The target is the putative catalytic core domain of a bacterial MazG-type NTP pyrophosphohydrolase, and the binder is a nanobody of 120 residues.

Target sequence: MPTTVSRWILKCHQAARKKGFWDKERNVGEALMLVVSELGEAIETHRTGAFGIGQKDTFEDEIADALIRLFDLCGGLGIDIEKQMEWKMAFNEKREVRHGKAY

Starting nanobody: QVQLVESGGGMVQPGGSLRLSCAASGFTSTFLSSSWVRRAPGKGPEWVSDIFQNPSIIWYADSVKGRFTISRDNAKNTLYLQMNSLKPEDTALYYCARSTLDGGYVKTHWGQGTQVTVSS

The site on the target brings together a helix bearing I9, L10, H13, Q14 and R17, a mostly loop segment from W22 to V28, and a helix end with its following loop, from C74 to D80. The nanobody meets it with all three CDR loops and framework residue W47. Residues are numbered sequentially along each chain, with no antibody numbering scheme. All structures and binding outcomes here come from computation, not from experiment. Each step edits the best design so far, called the reference, and is compared with it.

Q: Binder S29, in CDR1, has no lasting contact with the target. What does S29F do?

A: It ranks better and becomes the reference. F29 makes no lasting contact either, so the contacts do not explain the gain.

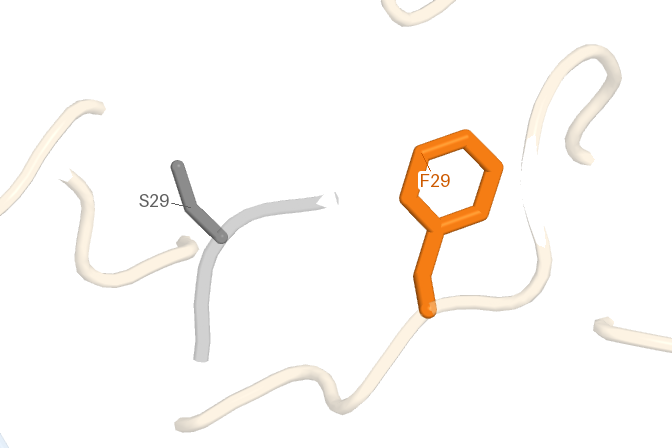
S29F, with the old binder laid onto the new pose, the old side chain gray and the new one orange; target residues, blue in close-ups, are too distant to be drawn here. Throughout, dashed lines are the polar contacts of just the one model drawn; the text goes by what most predictions agree on, which may be fewer bonds.

Q: Binder D50, in CDR2, hydrogen-bonds to target Q14 and forms a salt bridge with R17. How does D50F fare?

A: It ranks far worse, and the nanobody can no longer be placed reliably. A phenyl ring offers neither charge nor a hydrogen-bonding group, so it probably leaves these polar target residues without a partner.

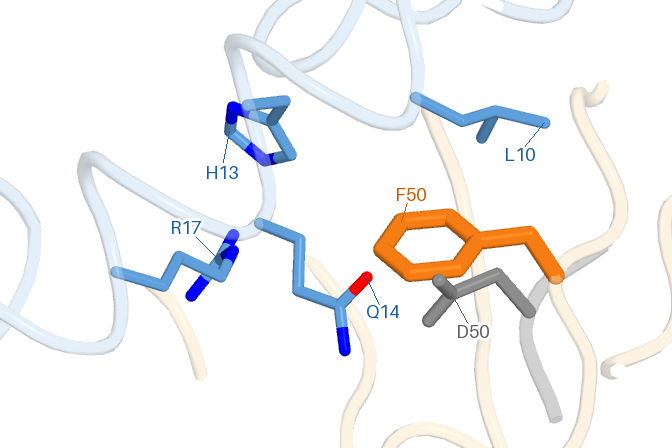
D50F with target L10, H13, Q14 and R17.

Q: Binder F52, also in CDR2, lies against target L10, G75 and G78. What follows from F52S?

A: The edit is predicted to diminish binding sharply. No dependable pose emerges. Glycines leave backbone exposed for a flat ring to cover, and a small polar serine presumably cannot span that surface.

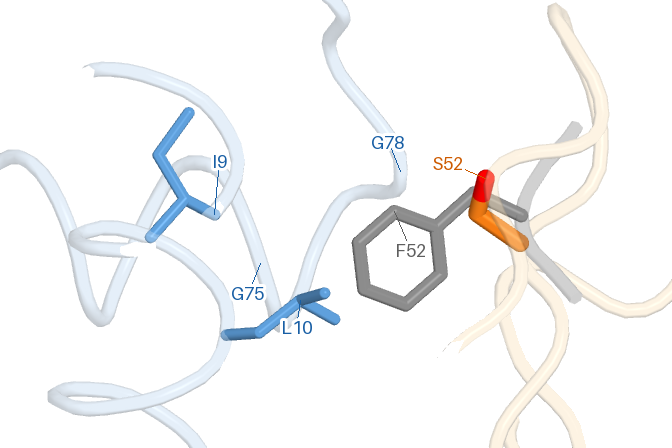
F52S with target I9, L10, G75 and G78.

Q: With the same ring resting on target L10, G75 and G78, what about F52G?

A: This also ranks far worse, with no trustworthy placement. Glycine removes the side chain and may loosen the loop. Taken with serine, it points to lost nonpolar packing as the shared cause.

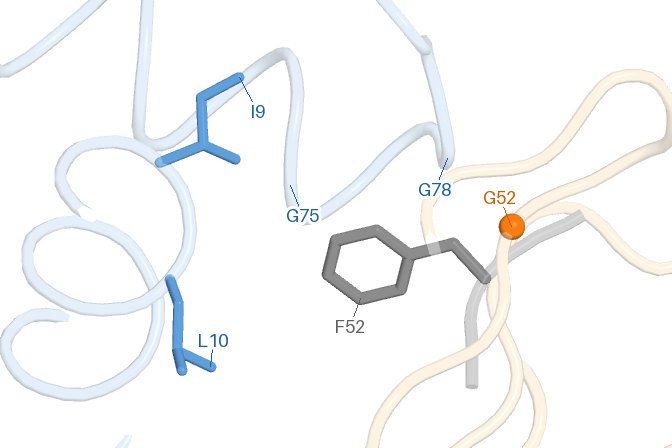
F52G with target I9, L10, G75 and G78.

Q: Binder I57, in CDR2, touches target L10 and D80. How does I57S compare?

A: It ranks worse. S57 stays against D80 and hydrogen-bonds to it, but lets go of L10. Elsewhere, binder W47 gains contact with target Q14 and binder T108 bonds to target R17, while the D50 salt bridge disappears. The new interactions apparently do not repay those losses.

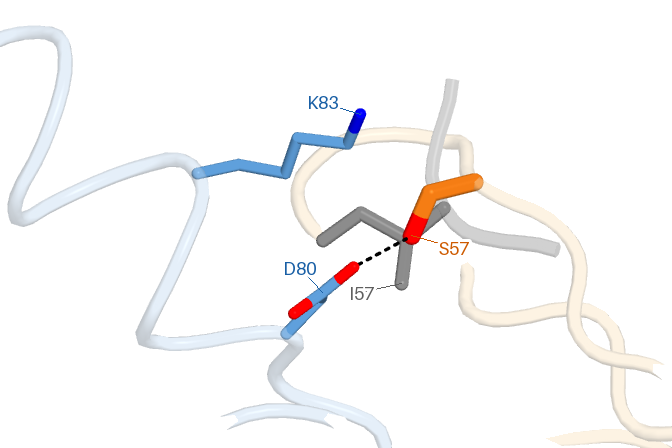
I57S with target D80 and K83, the old binder laid onto the new pose.

Q: Binder Q53, in CDR2, only grazes target L77 and G78. What is the effect of Q53R?

A: It is predicted to boost binding, and the reference now carries S29F/Q53R. R53 grazes the same residues, so the contacts give no clear explanation. One possibility is that a positive charge suits the backbone carbonyls exposed at this helix end.

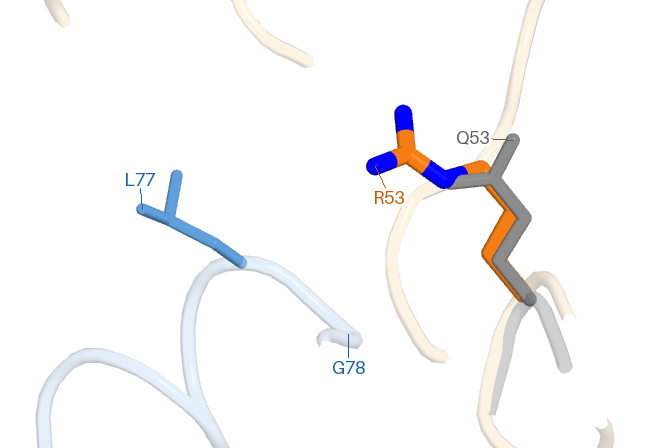
Q53R with target L77 and G78.

Q: Binder L32, in CDR1, rests against target L77. Where does L32I rank?

A: Far worse than the reference. I32 still meets L77, as binder L101 now does, but binder F52 loses target I9 and G75, and binder I57 loses target L10. Moving the side-chain branch closer to the backbone may shift the fit enough to disturb CDR2.

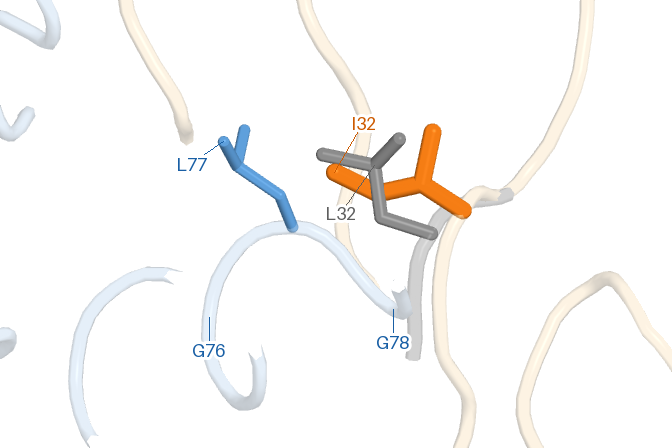
L32I with target G76, L77 and G78.

Q: Binder I57 spans target L10 and D80. What happens with I57F?

A: The edit is predicted to be very harmful. F57 keeps D80 and reaches target S6 and I9, but leaves L10, and binder F52 loses its contact with I9. The larger ring may compete with F52 for room. Like serine here, it gives up L10, which suggests that this contact matters.

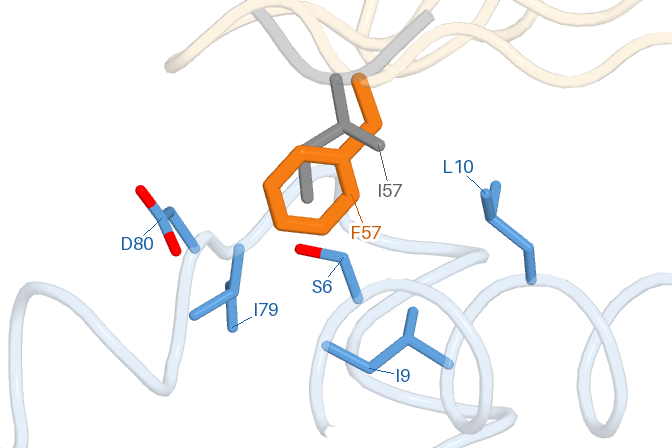
I57F with target S6, I9, L10, I79 and D80.

Q: In the current reference, binder F52 covers target I9, L10, G75 and G78. How does F52L do?

A: It ranks far worse. L52 retains only L10. Binder R53 settles against target G78 and binder T108 bonds to target R17, but the D50 salt bridge is lost. Being hydrophobic seems insufficient here without the breadth of a ring.

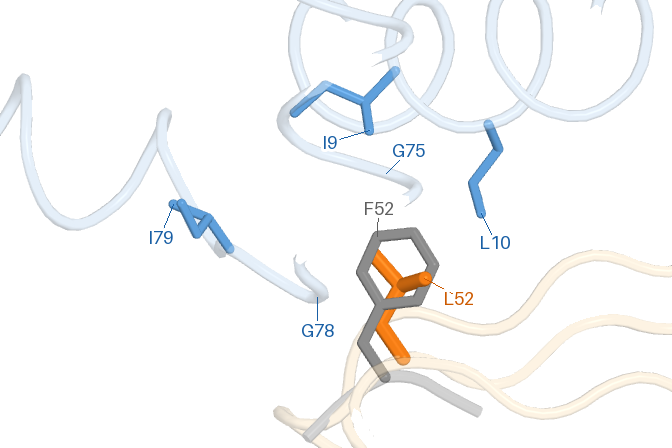
F52L with target I9, L10, G75, G78 and I79.

Q: Binder V106, in CDR3, sits against target W22, and its backbone hydrogen-bonds to that of target R26. What does V106T bring?

A: A large drop in predicted binding, with no reliable pose. Threonine has nearly the shape of valine but trades a methyl for a hydroxyl, which is probably costly to bury beside the tryptophan.

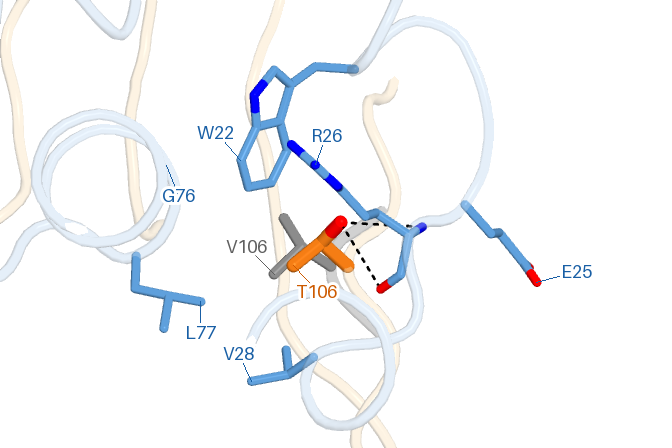
V106T with target W22, E25, R26, V28, G76 and L77.

Q: Binder I58, in CDR2, makes no persistent contact with the target. What comes of I58K?

A: The design ranks far worse, and its placement becomes uncertain. Direct contacts do not account for this. The isoleucine may help support the strand that presents binder I57 and W59 to the target.

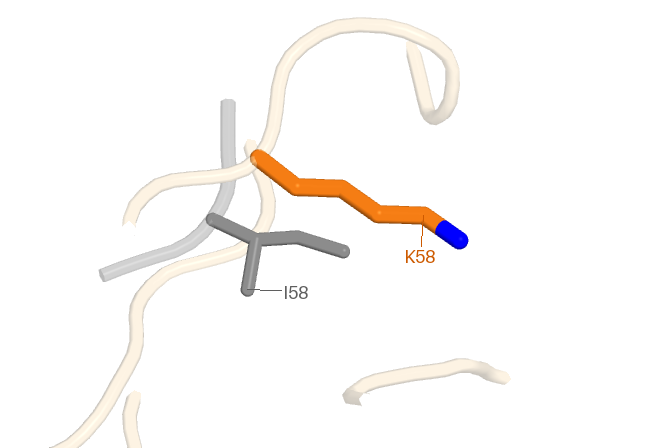
I58K, with no target residue near enough to be drawn.

Q: Return to binder V106, with its side chain on target W22 and its backbone paired with R26. How does V106L fare?

A: It is predicted to be very harmful, and no convincing pose is found. Leucine is nonpolar but longer and differently branched. Together with threonine, it suggests that the position needs both the compact shape and the nonpolar surface of valine.

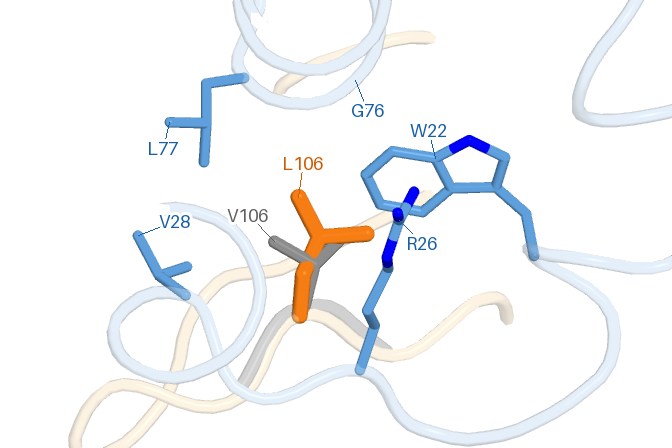
V106L with target W22, R26, V28, G76 and L77.

Q: F52Y adds a hydroxyl to the binder ring that lies on target I9, L10, G75 and G78. What is the result?

A: It ranks worse, though by less than the earlier replacements of F52. Y52 keeps L10 and G75 and picks up H13, but loses I9 and G78, while binder I57 parts from target D80. The ring likely preserves some of the packing but has to shift to accommodate the hydroxyl.

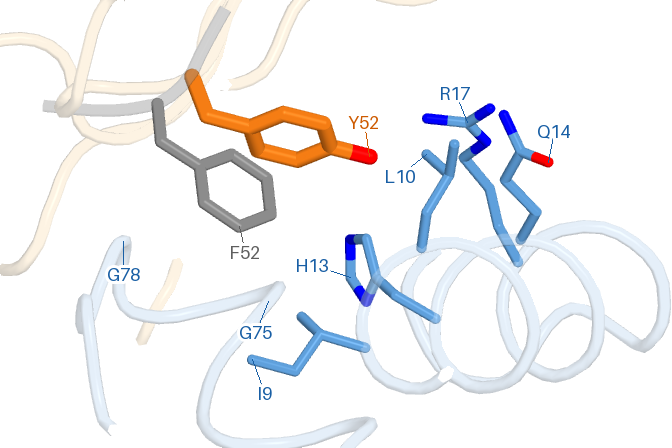
F52Y with target I9, L10, H13, Q14, R17, G75 and G78.

Q: Binder D50 has its hydrogen bond to target Q14 and its salt bridge with R17. What does D50Q change?

A: It is predicted to diminish binding. Q50 keeps the bond to Q14 but cannot form the salt bridge. Binder S99 now bonds to target R17, binder T108 bonds to the backbone of target W22, and binder F52 trades target I9 for H13. A neutral amide seems to do only part of the job of aspartate.

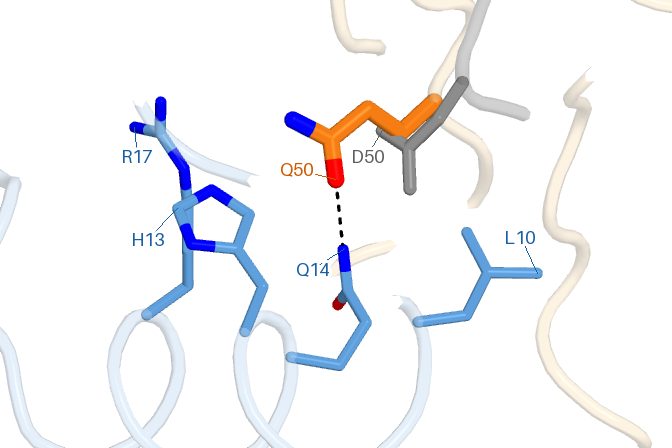
D50Q with target L10, H13, Q14 and R17.

Q: Binder L32 leans on target L77. What about L32W?

A: It ranks far worse, leaving no credible bound arrangement. The indole is probably too bulky for the space beside this helix end. Since isoleucine also fares badly, shape appears to matter as well as size.

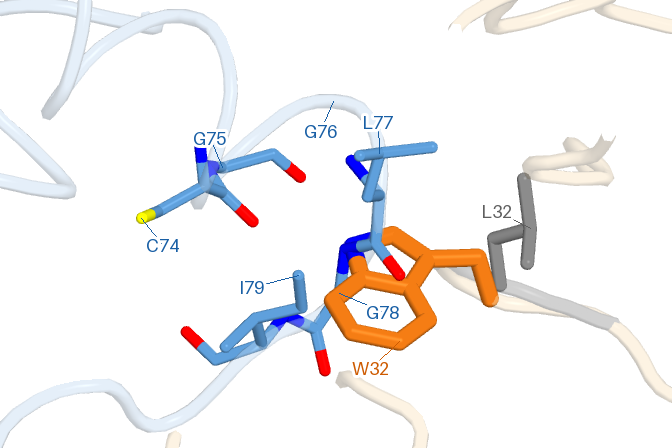
L32W with target C74 through I79, the variant laid onto the earlier design's pose.

Q: Binder S33, in CDR1, lightly brushes target G75 and G76. How does S33L compare?

A: The edit is predicted to be helpful, making S29F/S33L/Q53R the reference. L33 has only glancing contact with target H13, R17 and G75, but binder F52 now also reaches target I79. Leucine may act indirectly, filling space and helping to seat the ring.

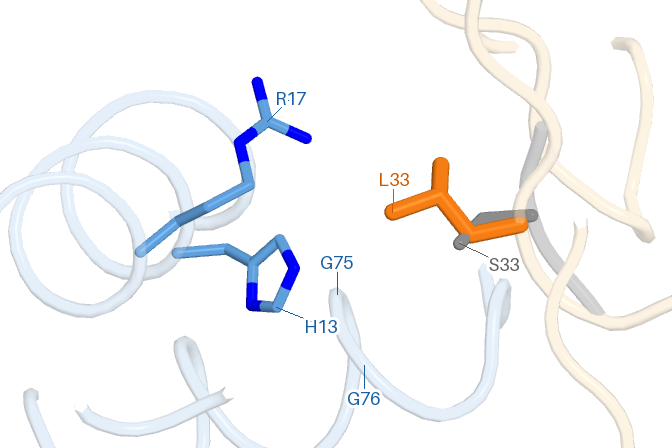
S33L with target H13, R17, G75 and G76.

Q: In this reference, binder D50 still engages target Q14 and R17. What follows from D50G?

A: Predicted binding falls steeply, and the complex has no well-defined pose. Glycine can supply neither side-chain interaction. The pattern is consistent: glutamine keeps the hydrogen bond and costs less, whereas phenylalanine and glycine abandon the polar group altogether.

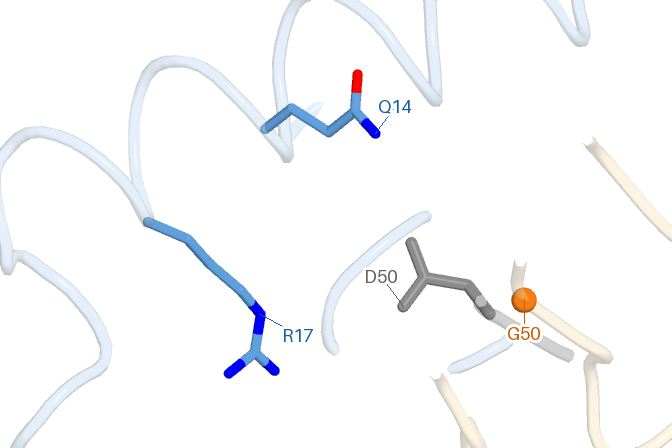
D50G with target Q14 and R17.

Q: Binder R53 now hydrogen-bonds to the backbone of target L77, and its own backbone pairs with that of G78. What does the reversal R53Q do?

A: It ranks worse, so R53 stays. Q53 merely skims L77 and G78. Binder N54 also loses its backbone bond to G78, and binder Y105 its contact with target R26. This agrees with the earlier gain from Q53R and suggests that arginine helps fasten CDR2 to the helix end.

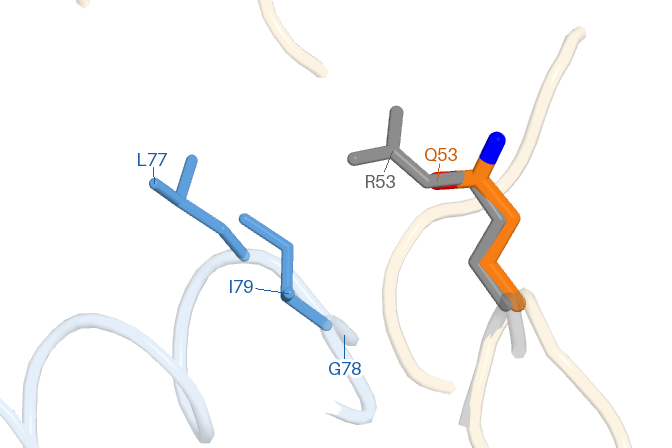
R53Q with target L77, G78 and I79.

Q: Binder N54, in CDR2, shares a backbone-to-backbone hydrogen bond with target G78. Where does N54V rank?

A: Worse than the reference. V54 loses that bond and only brushes G78. Although the bond belongs to the backbone, asparagine tolerates turn conformations that the beta-branched valine resists, so the edit plausibly reshapes the loop.

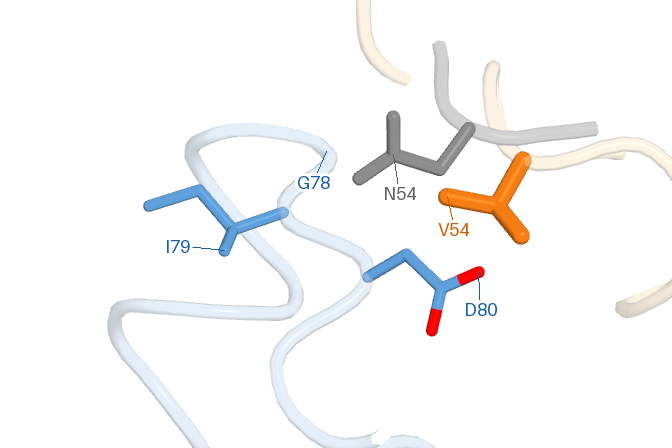
N54V with target G78, I79 and D80.

The best design overall is S29F/S33L/Q53R. It ranks far better than the starting nanobody, and its interface is predicted with moderate confidence.

Final sequence: QVQLVESGGGMVQPGGSLRLSCAASGFTFTFLLSSWVRRAPGKGPEWVSDIFRNPSIIWYADSVKGRFTISRDNAKNTLYLQMNSLKPEDTALYYCARSTLDGGYVKTHWGQGTQVTVSS

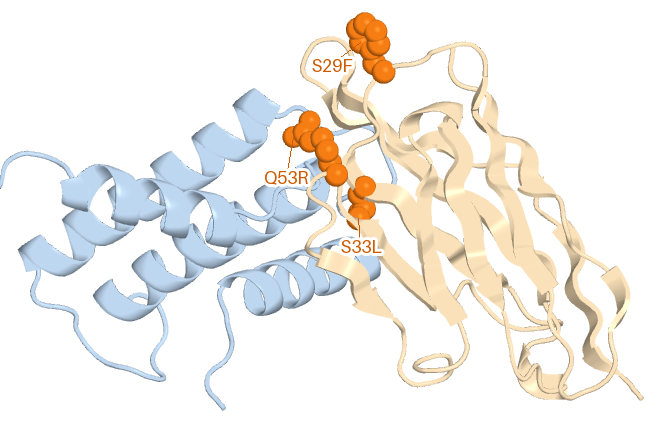
The final complex, with the target pale blue, the binder pale orange and the side chains changed by S29F/S33L/Q53R as orange spheres.

For this target, the predictions favor a binder whose CDR2 combines a charge pair with closely fitted nonpolar packing. Binder position 50 calls for aspartate to meet target Q14 and R17. Position 52 calls for phenylalanine across target I9, L10, G75, G78 and I79, and position 57 for isoleucine between target L10 and D80. Binder R53 and N54 are favored for holding the target backbone at L77 and G78.

Outside CDR2, the favored side chains are aliphatic and specific in shape: binder L32 against target L77, and binder V106 against target W22. Binder F29 and L33 are also preferred despite making little or no direct contact. Binder W47, W59, G104 and Y105 complete the modelled interface, though no step tests them.

The predictions argue against removing the charge at binder position 50, shrinking or hydroxylating the ring at 52, and changing the size, branching or polarity of the fitted side chains at 32, 57 and 106. They also disfavor valine at 54 and lysine at 58, where the side chain may matter mainly for how it holds the rest of CDR2 against the target.